# Changing a minibinder against thiamine pyrophosphate protein

The target is thiamine pyrophosphate protein from Pseudomonadota.

Target sequence: MAMRHGGQILVDQLKLQGVARVFSVPGESFLAVLDGLHGSGIRNIVCRQEGGAAMMAEADGKMNAAEGRGLPGICFVTRGPGATNASAGVHVAKQDSTPMILFIGQIDRGHRDREAFQEVDYRAMFGPLAKWVAEIDSTARIPEYLSRAFHIATSGRPGPVVLSLPEDMLTALADVPDIAARRRCLRP

Starting binder sequence: MKIKYYALDEDELEEFKEEYGKFDDEIDDDDDMILLEDDDDVKVIVFEGYDEDEDEPYYLATVTDRR

Structure prediction before any mutation:
Amino acid sequence: MAMRHGGQILVDQLKLQGVARVFSVPGESFLAVLDGLHGSGIRNIVCRQEGGAAMMAEADGKMNAAEGRGLPGICFVTRGPGATNASAGVHVAKQDSTPMILFIGQIDRGHRDREAFQEVDYRAMFGPLAKWVAEIDSTARIPEYLSRAFHIATSGRPGPVVLSLPEDMLTALADVPDIAARRRCLRP
Amino acid sequence: MKIKYYALDEDELEEFKEEYGKFDDEIDDDDDMILLEDDDDVKVIVFEGYDEDEDEPYYLATVTDRR
């Protein structure tokens, strides 16, 4: 089986889940995801502000739910002020029970300084708002994390999920099989 | 109060503006939002993104009806 970098593995999971579009403010921390999106058939809607990207993703989640598709809105931002600016969209998703996944690009795990965004920091920032906040700490576990994120965002009371993506995790290669999409749990 | 969302291409936005076009002001100096209407009854904001795959603007309009 061919080795894939983490960005490609992540995008392949988005494709299998049936994601048609994502909303992003592109950044260096998730260039591997942008590489995977190129030619994937998933539309990358580029925004200038993280607040706008998160609000558009939240609205897309609402439109998907209204049309019976049950797909979460997908947003990519990078750490720092960008992640803080995206919190408005996550807050709306919580209040309105909108399925949404916010991906936050992070710097390499081995090169973080004391002021870098850390797992603890984003748990504190988003814990009160999101149904699940986690960091994908292994490239081989990306399919597992994505499968669970889609399930959590769309099942029970739908809502936002936040996943941190370390840059070194996204650029690393892994030989891991894809996980097929689960049946939708979202009720109309 | 009801909120409706519309995904629009550039031609559809032109038609949408004919219905709601009291204003055409950018609310945010990063140019992602356009205010089309804001009175006691209705608020209309359009978010702007760019679809890299279709090489065209992507608009998402919100209509908040307070009536």

Every structure and outcome here is a computed prediction, unconfirmed by experiment.

## 1. What does F47Y/E52V do to the binder?

The variant is predicted to bind better and becomes the parent sequence. The starting binder has no reliable placement, but now its Y47 lies against target M55 and M56. Binder V52, replacing a charged loop residue, touches target V46 and forms a backbone hydrogen bond with target N44. Either change could account for the gain.

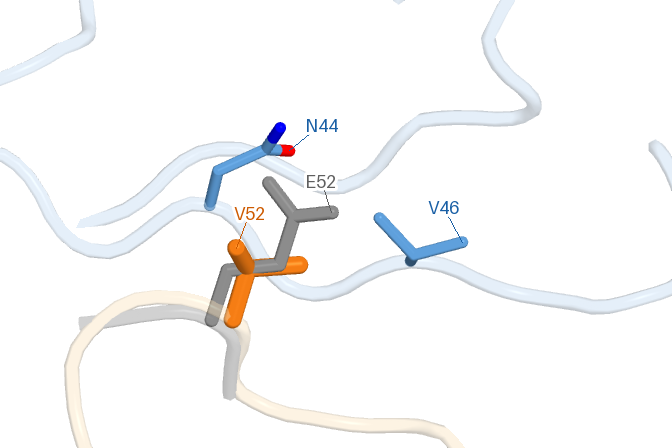
E52V beside target N44 and V46, with the old side chain gray, the new one orange and target residues blue. These views use one predicted model apiece and draw its polar contacts as dashes; some don't hold up in repeat predictions, and the text doesn't count them.

## 2. How does D31H/G49M/Y58W fare?

It is predicted to bind far worse and is discarded. In the parent sequence, G49 skims target I45, V46, C47 and M56, Y58 rests on a patch including target F23, and D31 grazes target Q49. The variant cannot be placed confidently, perhaps because methionine and tryptophan crowd closely fitting strands.

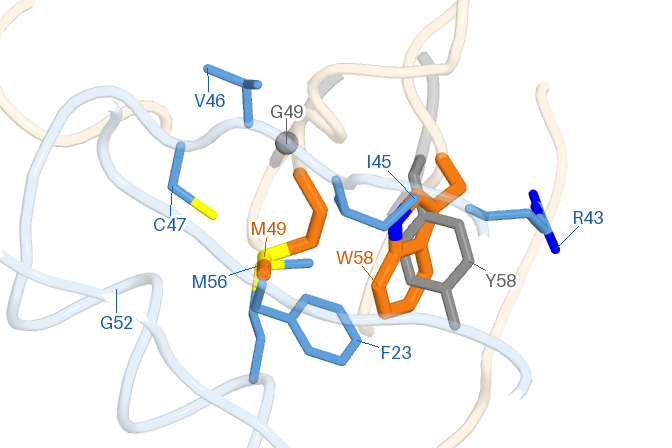
Y58W/G49M laid onto the earlier pose, near target F23, I45, V46 and M56.

## 3. What comes of A7I/D32E?

Predicted binding is about the same, so the parent sequence stays. Binder I7 loses alanine's faint contact with target M63. Binder E32 keeps aspartate's hydrogen bonds to the backbone of target R48 and Q49, adding a salt bridge to R48 and contact with C47, without evident net benefit.

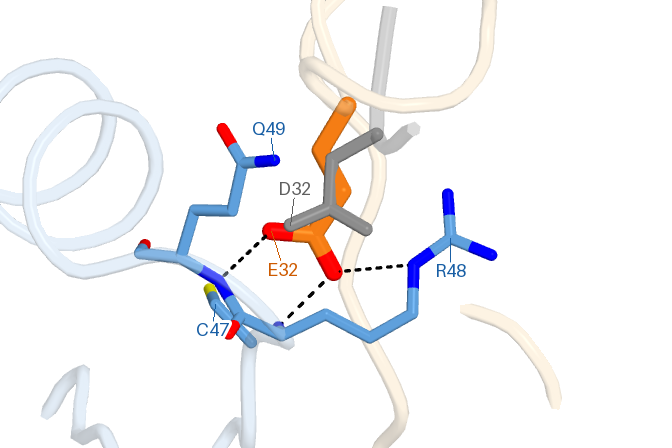
D32E beside target C47, R48 and Q49.

## 4. What happens with E37Y/Y47F/V52E?

This variant underperforms in silico and is dropped. It restores both starting residues, and the reliable placement disappears. Binder E37 has no lasting target contact, so the likelier cause is replacing Y47 on the target's methionines, V52 beside target V46, or both.

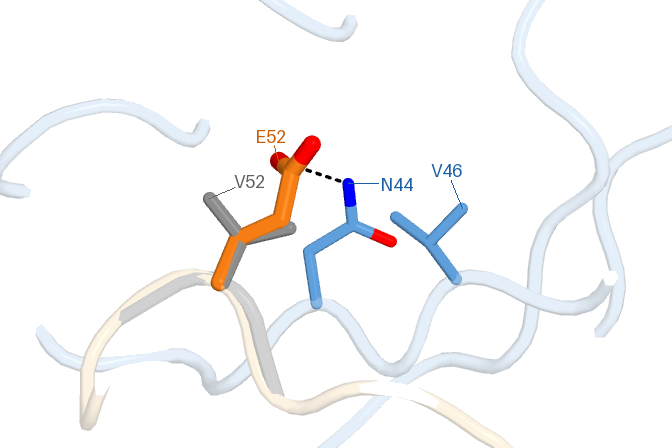
V52E beside target N44 and V46.

## 5. How does A7N/L60S compare?

It is expected to be a much weaker binder and is not kept. In the parent sequence, L60 covers target M56 and A59, while A7 brushes target M63. Small polar side chains probably suit this greasy helical surface poorly, and no convincing complex emerges.

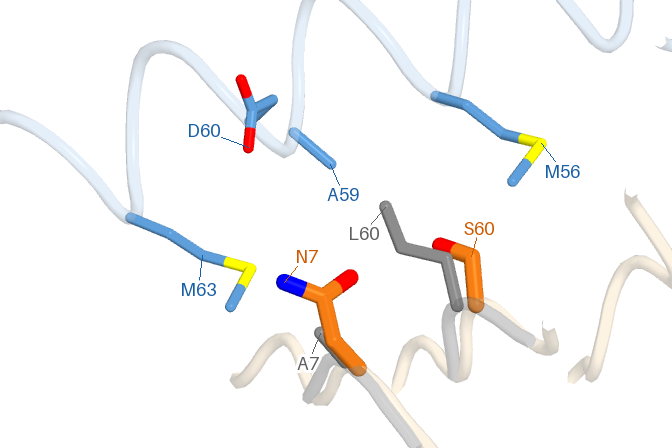
L60S/A7N laid onto the earlier pose, near target M56, A59 and M63.

## 6. What is the effect of D51T/E56W/L60I?

The variant performs about equally in silico, leaving the parent sequence in place. Binder I60 adds target F23 and M63 to leucine's contacts. However, T51 loses aspartate's salt bridge to target R43, W56 finds no steady partner, and binder D53 loses its hydrogen bond to target N44. Gains and losses may cancel.

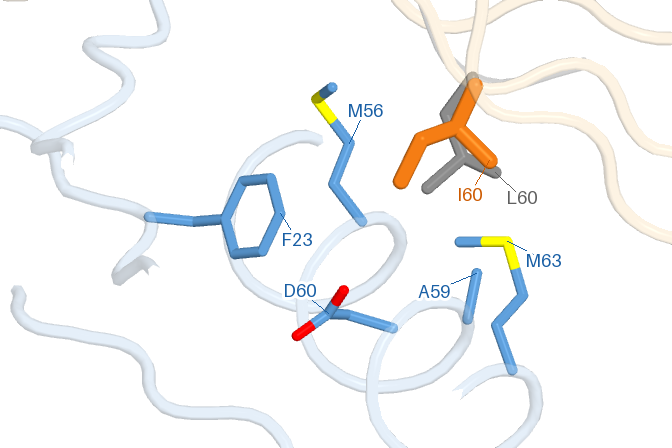
L60I among target F23, M56, A59 and M63.

## 7. What does A7F/D53N do?

It is predicted to bind more tightly, and both changes carry forward. Where alanine only grazes target M63, binder F7 spreads across target R21, F23, M56, A59, D60 and M63, apparently filling a largely hydrophobic space. Binder Y58 meanwhile leaves target F23 and M56. Binder N53 keeps the hydrogen bond to the target backbone at N44, adds one at I42 and touches R43, so it may contribute too.

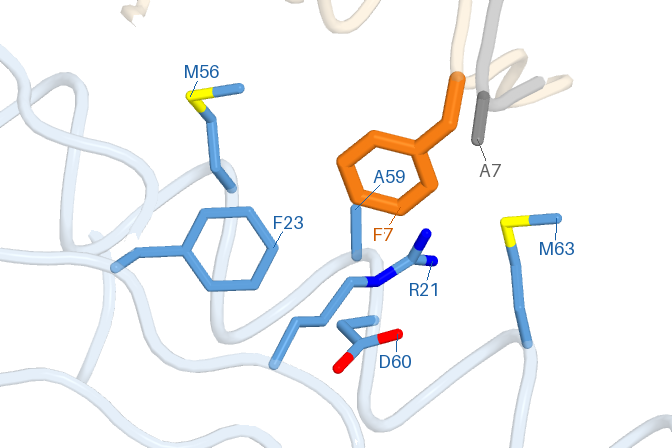
A7F among target R21, F23, M56, A59, D60 and M63.

## 8. How does E48Q/Y58L/T62I fare?

It outperforms the parent sequence in silico and replaces it. Binder L58 gives up tyrosine's contacts with target R21 and R43 and sits on the nonpolar I45 and M56. Binder Q48 and I62 make only glancing contacts, and N53 loses its bond to target I42. These contacts do not clearly explain the gain.

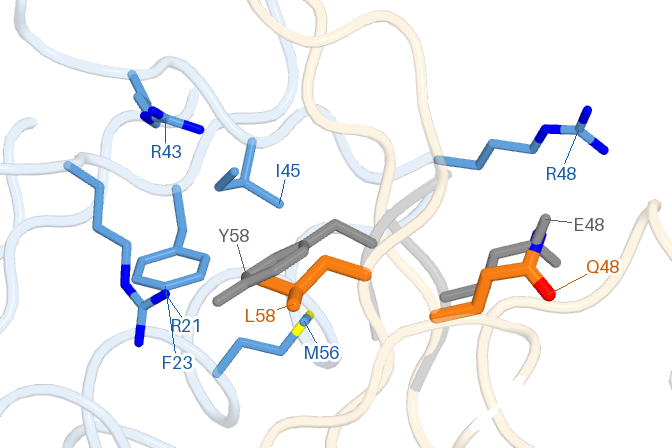
Y58L/E48Q near target R21, R43, I45, R48 and M56.

## 9. What comes of D30P/D31F/D39S?

The variant is expected to be a stronger binder and becomes the parent sequence. Binder F31 reaches target G51, M55 and A88, where aspartate has no stable contact. Binder P30 trades a salt bridge with target R48 for contact with N85, while binder D28 and D32 pair with that arginine instead. Binder S39 remains unengaged, so the gain plausibly comes from the P30 and F31 loop burying more nonpolar surface.

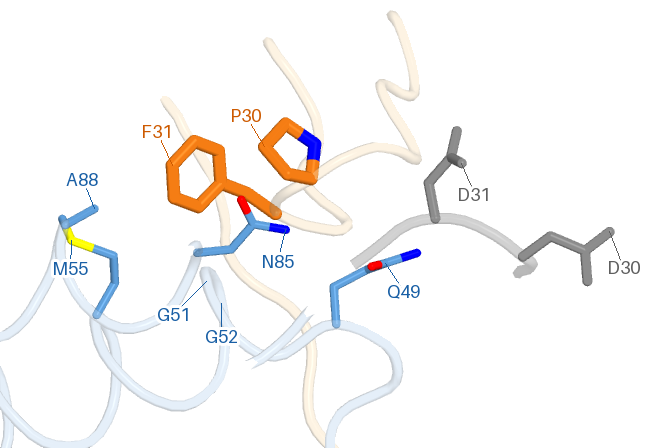
D31F/D30P near target G51, M55, N85 and A88, with the old binder laid onto the new pose.

## 10. What happens with Y5R/D28E/G49A?

It is predicted to bind more weakly and is set aside. Binder R5 adds salt bridges to target E58 and D96, and E28 keeps the one to target R48. Binder A49 presses on target C47 and M56, while P30 and F31 lose target N85, G51 and M55. The added methyl group may shift the fit, though its effect is not isolated.

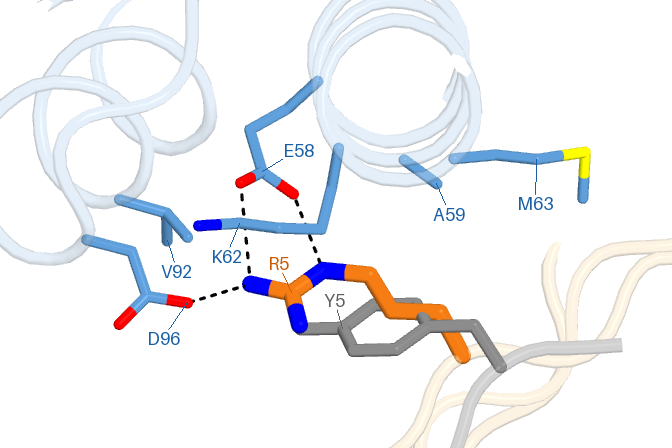
Y5R near target E58, A59, K62 and D96.

## 11. How does F7E/Y47F compare?

It underperforms badly in silico, so the parent sequence stands. No dependable placement is found. Glutamate puts a charge where binder F7 covers target F23, M56 and M63, next to the target's acidic D60. That seems costlier than removing the hydroxyl from binder Y47, although the two changes come together.

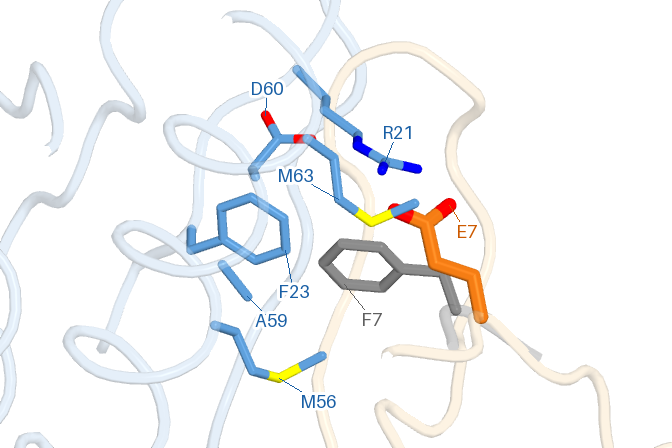
F7E laid onto the earlier pose, near target F23, M56, D60 and M63.

## 12. What is the effect of F7A/D32N?

This variant is predicted to bind far more weakly and is discarded. Binder A7 reduces the ring's broad coverage to a light touch on target M63. Binder N32 still meets target R48 but cannot form a salt bridge, and binder D28 loses its bridge too. Lost packing and lost charge pairing may both matter.

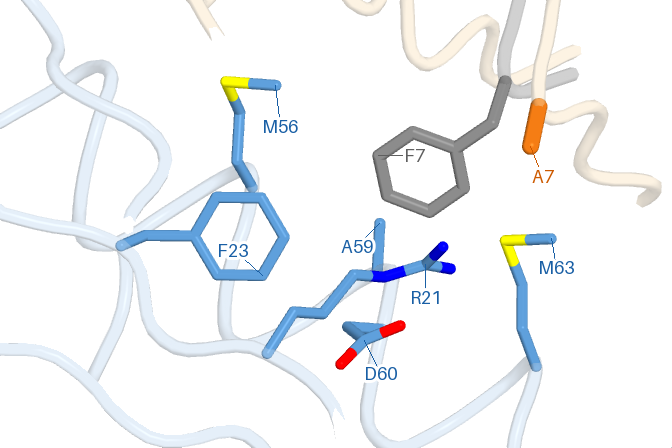
F7A among target F23, M56, A59 and M63.

## 13. What does Y47F/Q48E/N53D do?

It is predicted to bind worse and is not carried forward. All three binder positions keep their contacts, including the ring at 47 against target G52, M55 and M56. The only visible loss is binder D28's salt bridge to target R48, so the contacts explain little.

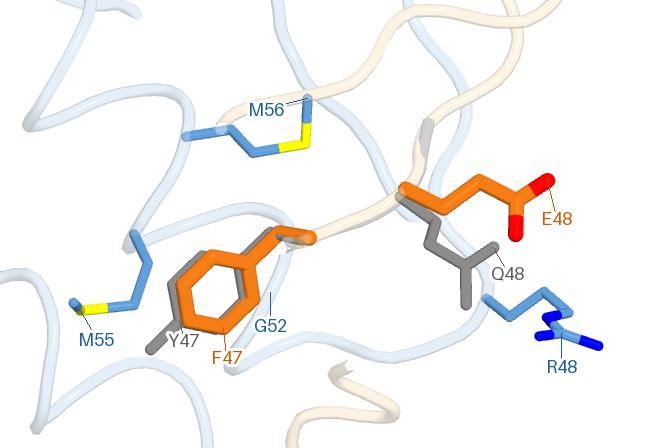
Y47F/Q48E near target R48, G52, M55 and M56.

## 14. How does Y5M/D28N/D51M fare?

A much weaker binder is expected, and the parent sequence stays. The changes remove the ring resting on target A59 and K62, along with acids paired with target R48 and R43. Losing these separate anchors together may be why the variant has no credible placement.

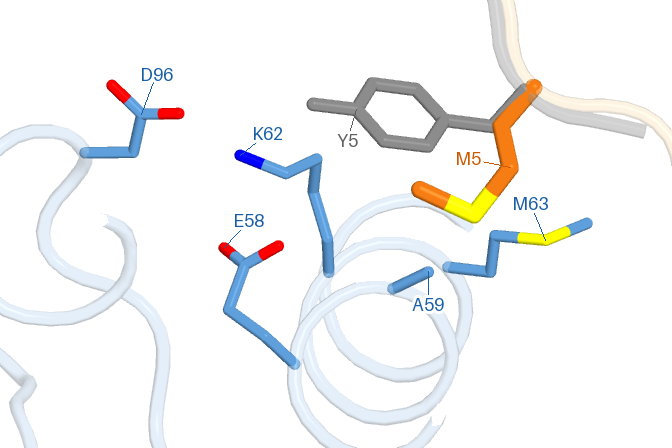
Y5M laid onto the earlier pose, near target E58, A59 and K62.

## 15. What comes of Y5H/D32W/Y50I?

It underperforms in silico and is dropped. Binder H5 retains contact with target A59 and K62, and I50 keeps the backbone hydrogen bond to target V46. Binder W32, however, loses aspartate's hold on target R48 and Q49, and its neighbors D28, P30 and F31 also shed contacts. A disturbed loop is the likeliest explanation.

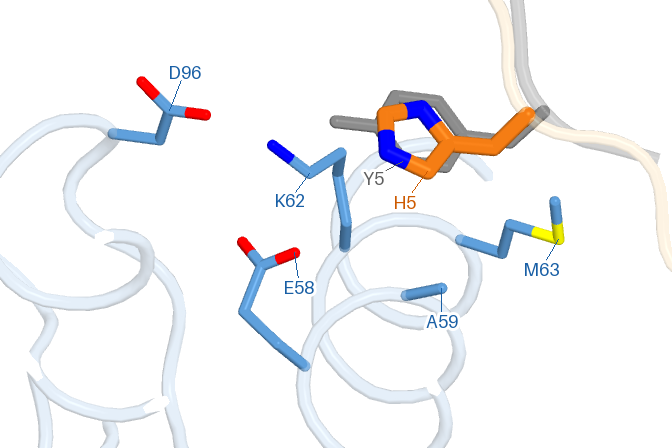
Y5H near target E58, A59 and K62.

## Which design comes out best?

Variant 9 does, and it is predicted to bind far better than the start. It carries A7F/D30P/D31F/D39S/F47Y/E48Q/E52V/D53N/Y58L/T62I.

Final binder sequence: MKIKYYFLDEDELEEFKEEYGKFDDEIDDPFDMILLEDSDDVKVIVYQGYDVNEDEPLYLAIVTDRR

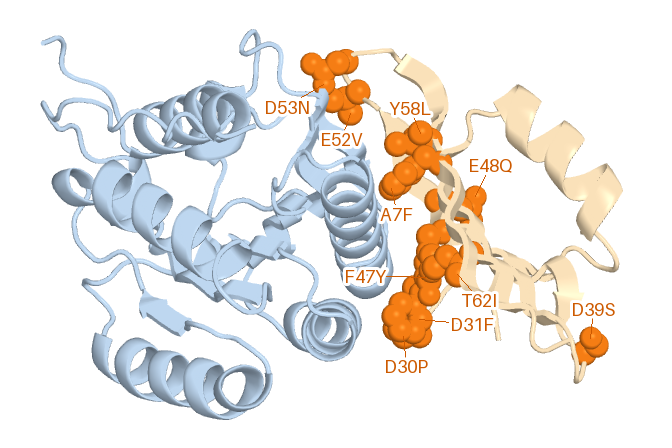
The final complex, with the target pale blue, the binder pale orange and side chains that differ from the start as orange spheres.

## What does this target want from a binder?

The predictions favor aromatic and hydrophobic side chains over the target's methionine-rich helix. Binder F7 spans target F23, M56 and M63, Y47 and F31 meet target M55, L60 covers target M56 and A59, and Y5 reaches target K62.

Along the neighboring target strand, they favor backbone hydrogen bonds from binder Y50 and V52 to target V46 and N44, supported by binder N53 and L58, with glycine at binder position 49. Acids suit the target's arginines: binder D51 pairs with R43, and binder D28 and D32 with R48.

Because every variant combines changes, individual preferences remain inferences. The predictions argue against shrinking or charging binder position 7, making 60 small and polar, enlarging 49, returning glutamate to 52, or removing the paired acids. Variants that add salt bridges without adding broad nonpolar contact show no predicted gain.